Side-chain chemistry at a minibinder interface with a pyrophosphokinase

The surface this binder covers is a set of strands bordered by helices and loops, where acidic side chains lie among hydrophobic patches. It belongs to 2-amino-4-hydroxy-6-hydroxymethyldihydropteridine pyrophosphokinase from Bacteroidota, an enzyme of folate synthesis.

Target sequence: MNKAYLLIGGNLGAVKTNLQRARSEISRRIGRVLAASSLYQTAAWGLEDQPDFLNQVLIIQSERSAADMLTIMLQIEQDLGRVRKIKNGPRLIDIDLLFYNDQIINSTAPDLKVPHPLLHTRNFTLYPLAELSPELVHPVLKKTIDALLKECPDSLQVTRLAQDE

The 78-residue helical minibinder starts as: MDPFLEVLRRAKAFVRRAASGGGLTPEEIVAEAVRLLREFFANDDDEEEQPEAIRYFSFLIFKRFPREVLRLFIRALQ

Predicted structure:
């Protein structure tokens, strides 16, 4: 039984609804969702006329290997993208694997790096991670998520959305 | 074959390879991203999907690369 942290996000169409669909597919095809962070809104700071981004972290319990999770994540993204309705906009979402147990994975077949190499540089990743697991220790950097958030150089503003997501 | 989904598949494959330490400069990353979008635009007669493809590529770049890469990408699309 494995513990993984996934980052799900989107910026097109009915984003909150699309993230809910992604959570349902993850639960069905990858494993049990142990926890989900609040939605975090990232303004398109410095990029005029870009829509806001929403991101959320999930903690997953699964029997899947990291490579299997990656394969299924990509399938979920494609399957959701096939269902495009003009009224509701495109169903495009992005799913990243942030942590897989305490393992360090640097694979080229498939292309997979765990922990995600940039997670510690981004407020939109660290804030939802810190909501769920502030004391989780990064296996490469040997610091807690809370410590990484405090020292994060990212100046981008991130807003936690209300719990009725 | 849905051309929008093909662009999505290729874009995701590209950004994942580049983020895994492929040794590409910001300019090279932008050039490939623009090339993929132009290929999509050349083969797609549904103009409603072009702005959505651009916004989604921007999102993928924003999440996986330093902000300078996104700025270069937006500038290259002017």

Structures and binding changes alike are computed predictions, not measurements. Each round makes substitutions in the parent sequence, meaning the best design so far.

Round 1 combines Tyr56Phe and Phe65Tyr, and predicted binding is weaker than for the parent sequence. In binder helix 3, position 56 keeps target Leu92 but loses Leu12 and a hydrogen bond to the Ile93 backbone. Binder loop residue 65 retains its backbone hydrogen bond to target Arg122, while contacts with target Arg84 disappear elsewhere. Either substitution could be responsible.

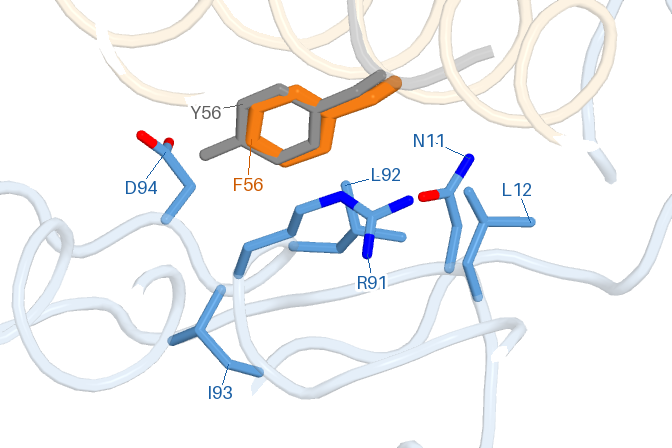
Tyr56Phe, with the old side chain gray, the new one orange, and target residues including Leu12, Leu92 and Ile93 blue. In every panel, a dashed line is a polar contact in that particular model; some don't hold up in repeat predictions, and the text doesn't count them.

Round 2 alters helix 3 by Phe62Asn, and the modelled grip loosens. The phenylalanine rests against target Thr42, Phe53, Phe124 and Leu156, whereas asparagine makes only a backbone hydrogen bond to Arg122. A small polar group probably cannot fill this largely hydrophobic site.

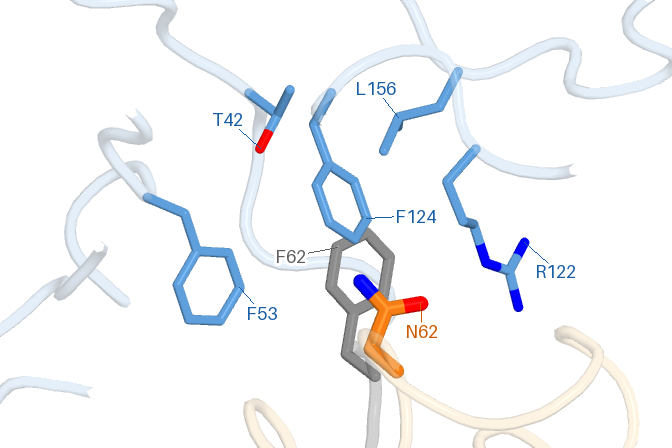
Phe62Asn beside target Thr42, Phe53, Phe124 and Leu156.

With Tyr56Val in round 3, the binder is expected to bind less readily. Valine still touches target Leu92 but loses Leu12 and the bond to Ile93, suggesting that it is too short to span the patch.

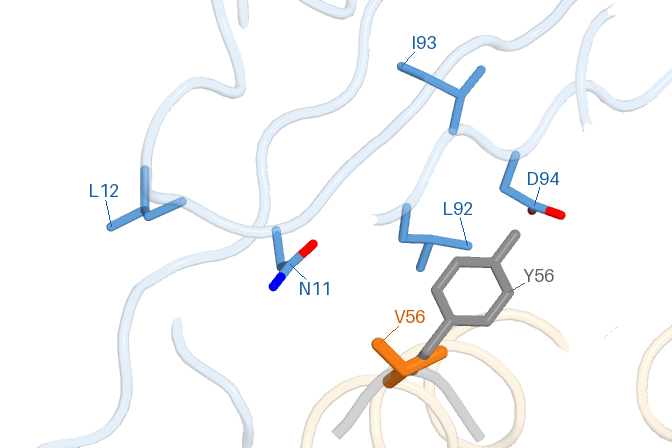
Tyr56Val beside target Leu12, Leu92 and Ile93.

In round 4, the Pro66Tyr variant is predicted to bind far less strongly than the parent sequence. This binder loop proline only grazes target Arg122, and the variant cannot be placed reliably, so contacts do not explain the loss. Proline may help shape the loop.

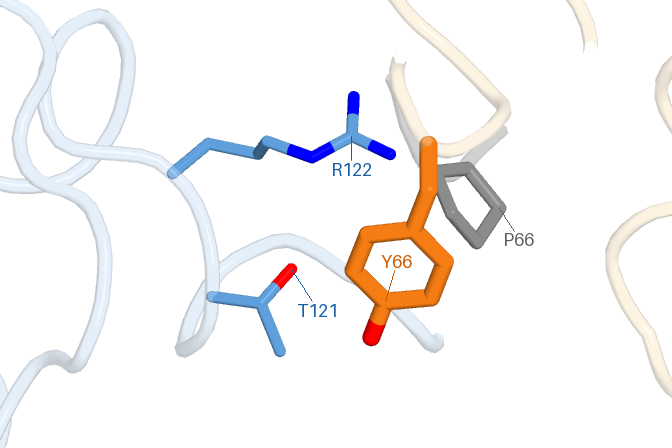
Pro66Tyr near target Thr121 and Arg122.

Following Arg55Phe and Lys63Asn in round 5, both in helix 3, computed binding is much weaker. In the parent, binder Arg55 meets target Asn11, Leu12 and Pro51, while binder Lys63 forms salt bridges with target Asp94 and Asp96. The variant has no dependable placement. Losing positive charge beside the aspartates is a plausible cause, though not isolated here.

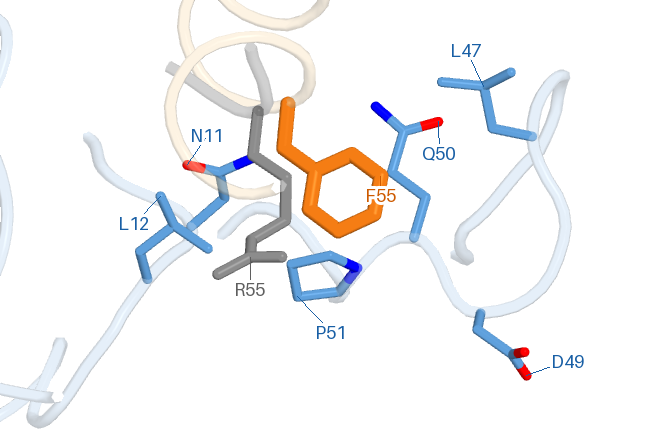
Arg55Phe beside target Asn11, Leu12 and Pro51.

Round 6 pairs Arg64Glu with Leu70Ile, and predicted binding falls far below the parent's. Binder Arg64, in helix 3, originally bridges to target Asp94 and Asp96, and binder Leu70, in helix 4, touches target Leu47. The new arrangement is uncertain. The aspartates may repel glutamate, but the isoleucine could also contribute.

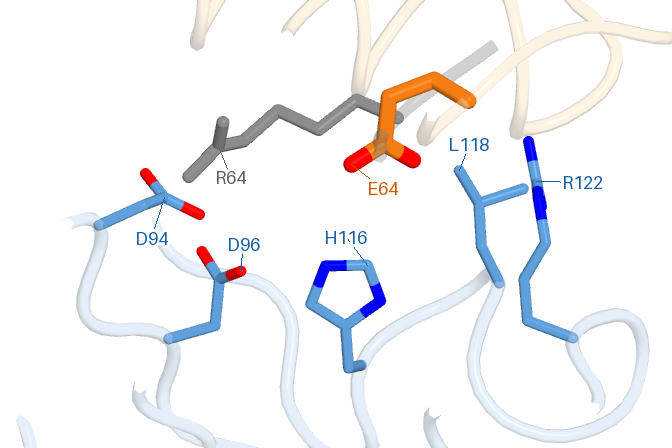
Arg64Glu beside target Asp94 and Asp96.

Round 7 introduces Arg16Phe and Glu52Trp, leaving the modelled grip about as it was. In binder helix 1, position 16 trades target Leu70 for Asp111 and Leu112. In helix 3, the tryptophan keeps target Leu12 and Pro90 and adds Gly89. Together the rings offer no evident advantage, and the starting design remains the parent.

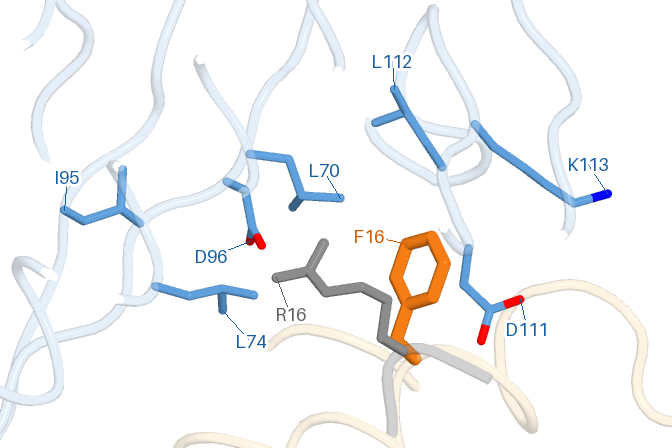
Arg16Phe near target Leu70, Asp111 and Leu112.

Carrying Lys63Arg in round 8, the binder is expected to bind more readily. Arginine preserves the salt bridges to target Asp94 and Asp96 and the contact with Phe124, and adds hydrogen bonds to target Asn55 and the backbones of Leu7 and Asp94. Its broad guanidinium group probably reaches partners that lysine's single amine cannot, at the same charge. This variant becomes the parent sequence.

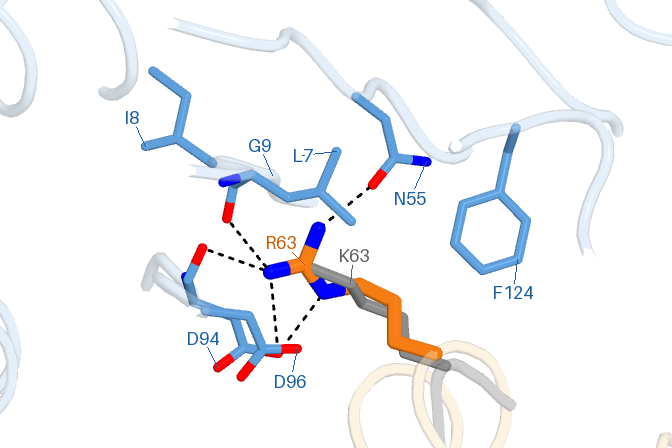
Lys63Arg among target Leu7, Asn55, Asp94 and Asp96.

In round 9, the variant with Leu5Met and Gly21Thr, both in helix 1, is predicted to bind more strongly. Methionine retains target Gly81 and Arg82 and also reaches Gln78 and Leu92. Binder Gly21 only brushes target Lys113, and threonine finds no lasting partner, though binder Arg17 gains a salt bridge to target Asp111. The flexible methionine may fit better, but the effects are not separated. Both substitutions carry forward.

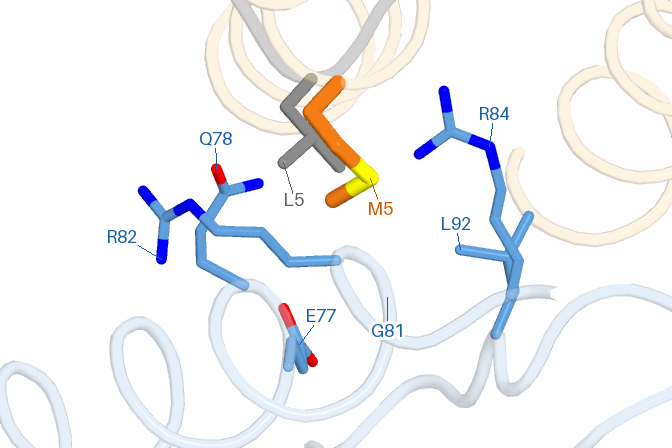
Leu5Met beside target Gln78, Gly81, Arg82 and Leu92.

Following Arg9Leu and Arg64His in round 10, computed binding is much weaker. Position 9, in binder helix 1, touches target Gln78 either way. At position 64, the salt bridges to target Asp94 and Asp96 give way to a hydrogen bond with Asp94. Histidine is mostly neutral, making this the likelier cause.

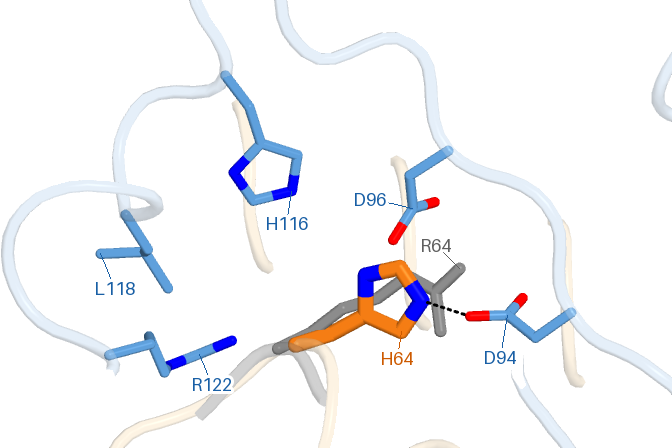
Arg64His near target Asp94, Asp96 and His116.

Round 11 makes Arg63Phe, and predicted binding is far lower than for the parent sequence. The ring lies against target Leu7, Ile8, Asp94 and Asp96, but arginine's salt bridges and side-chain hydrogen bonds are gone. Filling this space apparently cannot replace satisfying its polar groups.

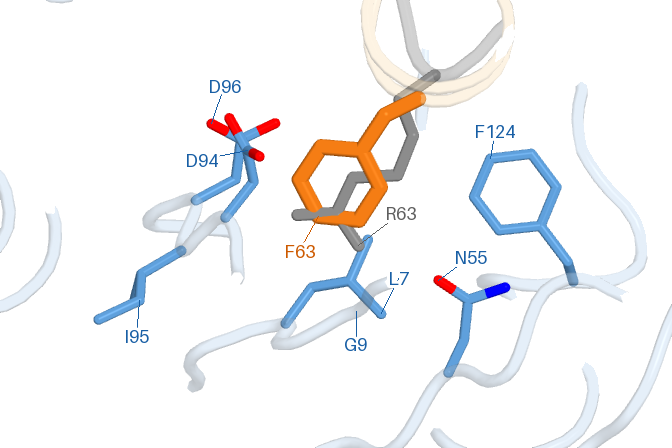
Arg63Phe among target Leu7, Asn55, Asp94 and Asp96.

Round 12 alters helix 3 by Glu49Arg and Tyr56Phe, and the modelled grip tightens. Phenylalanine gives up the hydrogen bond to target Ile93 but adds Leu12 and Asp94 to its packing against Leu92 and Ile93. Binder Arg49 touches target Arg84, replacing a salt bridge with neighboring like charges, which hardly explains a gain. Both substitutions carry forward. Recall that Tyr56Phe accompanies a loss in round 1, with a different partner and parent, so we cannot credit it alone.

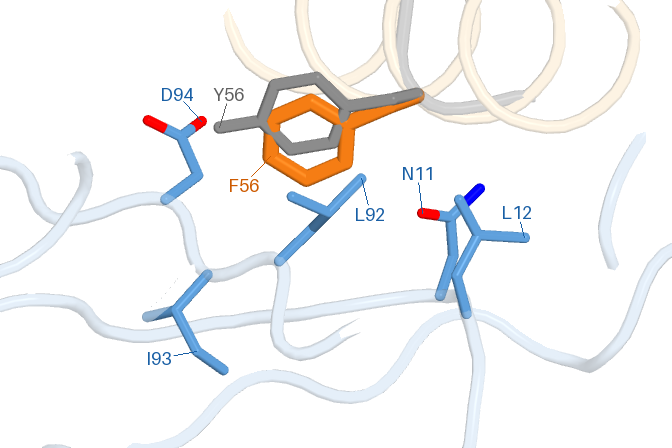
Tyr56Phe beside target Leu12, Leu92, Ile93 and Asp94.

With Phe65Asp in round 13, the binder is expected to bind far less readily. The parent's hydrogen bond to target Arg122 uses the binder backbone, which aspartate also has, yet the variant finds no reliable position. That contact does not explain the result; perhaps the ring supports the binder's loop.

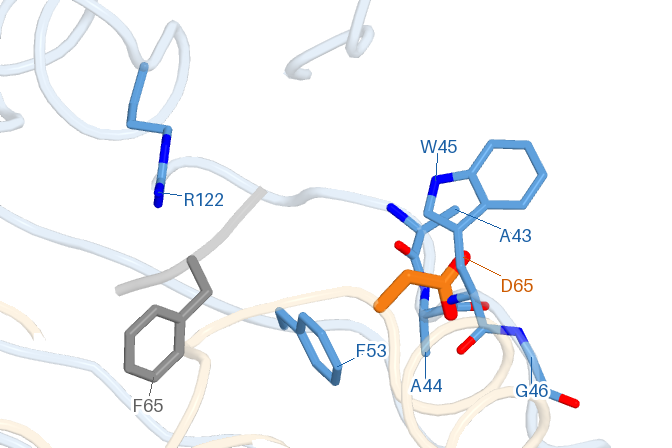
Phe65Asp overlaid on the parent's pose, near target Trp45, Phe53 and Arg122.

In round 14, the variant with Arg63Gly and Arg64Glu is predicted to bind far less strongly. Both positions lose their salt bridges to target Asp94 and Asp96. Glycine offers only a backbone hydrogen bond to target Arg122, and glutamate touches target Leu118 while sitting close to Asp96. Repulsion probably compounds the lost attraction.

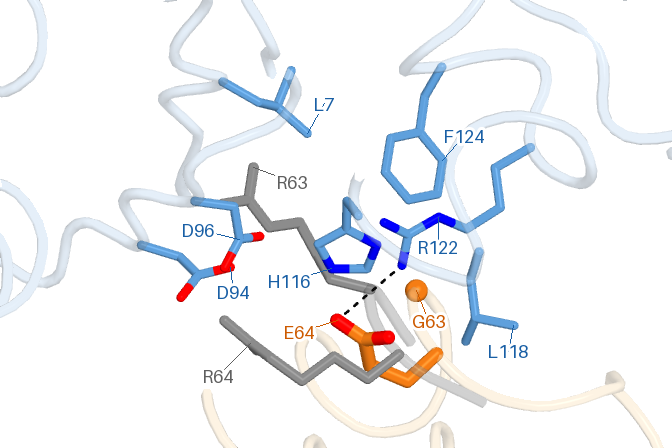
Arg63Gly and Arg64Glu near target Asp94, Asp96, Leu118 and Arg122.

Following Phe56Thr in round 15, computed binding is much weaker. Threonine keeps target Leu92 but loses Leu12, Ile93 and Asp94, and binder Met5 parts from target Gln78. As with valine, a short branched side chain seems unable to cover what a ring does.

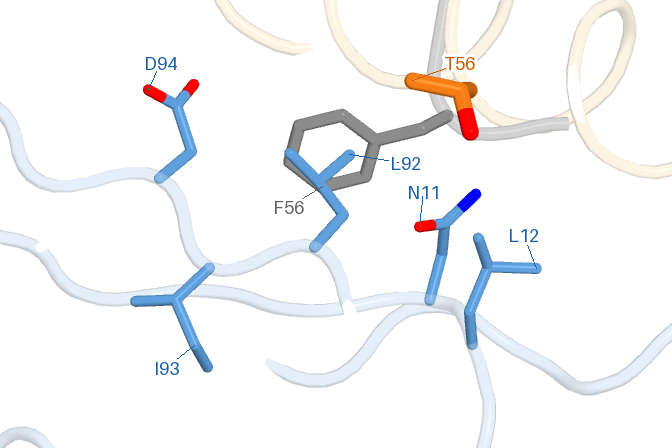
Phe56Thr beside target Leu12, Leu92 and Ile93.

Round 16 pairs Glu52Asp with Arg55Ala, and predicted binding is about level with the parent's. The shorter aspartate only skims target Pro90, where glutamate rests more fully. Alanine loses target Gln50 but keeps Leu12 and the backbone hydrogen bond to Asn11, suggesting that the long side chain is dispensable. Neither substitution is kept.

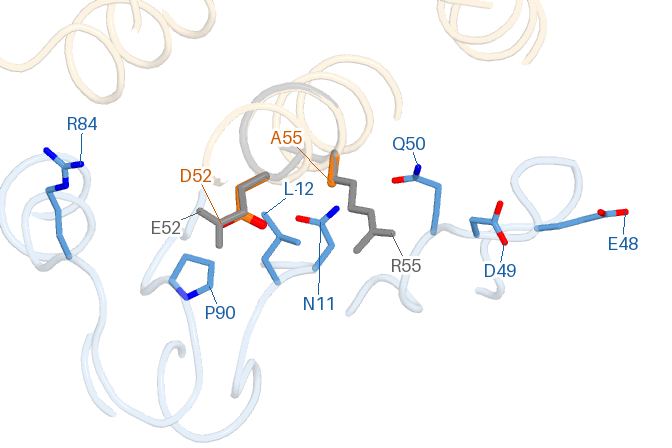
Arg55Ala and Glu52Asp near target Asn11, Leu12, Gln50 and Pro90.

Round 17 introduces Arg64Leu, and the modelled grip loosens greatly. Leucine cannot form arginine's salt bridges to target Asp94 and Asp96, and no trustworthy complex emerges. This substitution isolates position 64 and supports the inference that its positive charge matters.

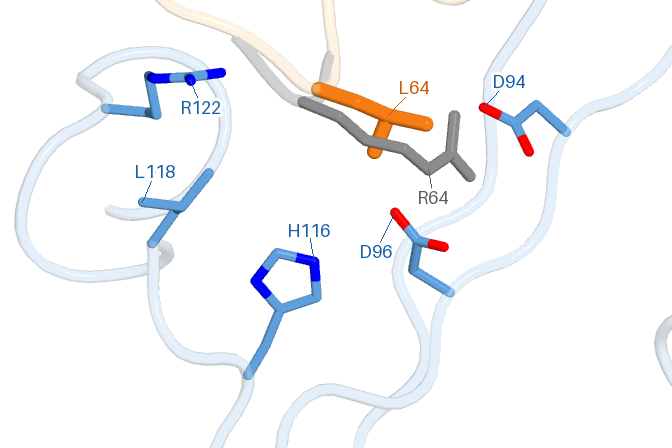
Arg64Leu overlaid on the parent's pose, near target Asp94 and Asp96.

With Arg16Met and Arg67Val in round 18, the binder is expected to bind about as before. Methionine keeps target Leu70 but loses a hydrogen bond to the Asp111 backbone. In binder helix 4, valine touches target Trp45 just as arginine does. Nonpolar contact may suffice at both sites, and the parent is retained.

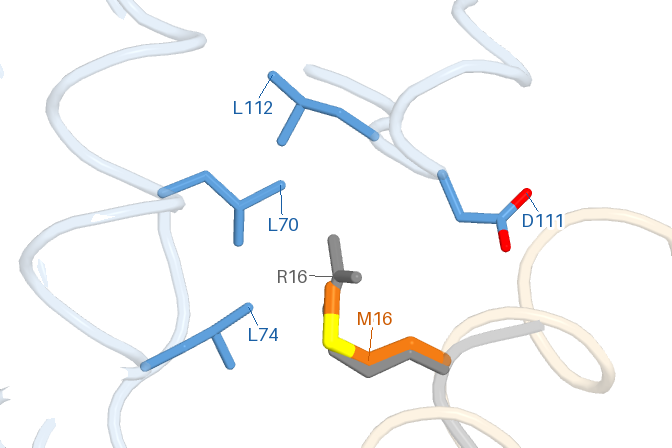
Arg16Met near target Leu70, Leu74 and Asp111.

The best design overall comes from round 12 and is predicted to bind far more strongly than the start, with a confidently modelled interface. It carries Leu5Met, Gly21Thr, Glu49Arg, Tyr56Phe and Lys63Arg: MDPFMEVLRRAKAFVRRAASTGGLTPEEIVAEAVRLLREFFANDDDEERQPEAIRFFSFLIFRRFPREVLRLFIRALQ

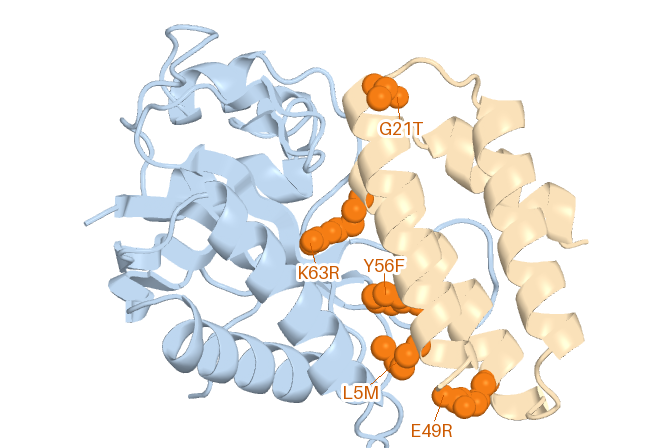
The final complex, with the target pale blue, the binder pale orange, and side chains that differ from the start as orange spheres.

Against this target, the predictions favor positive charge at binder positions 63 and 64, facing target Asp94 and Asp96. Arginine suits both, and its advantage over lysine at 63 is the only gain traced to a single substitution. Around this pair, they favor aromatic rings at binder position 56, across target Leu12 and Leu92, and at position 62, against target Phe53 and Phe124. Binder Phe59 and Lys12 also contact the target extensively but are untested.

Methionine at binder position 5 is favored as part of a pair, while positions 16, 52, 55 and 67 tolerate some change. The predictions argue against neutral or acidic residues at 63 and 64, small side chains at 56 and 62, and loop changes such as aspartate for Phe65 or tyrosine for Pro66.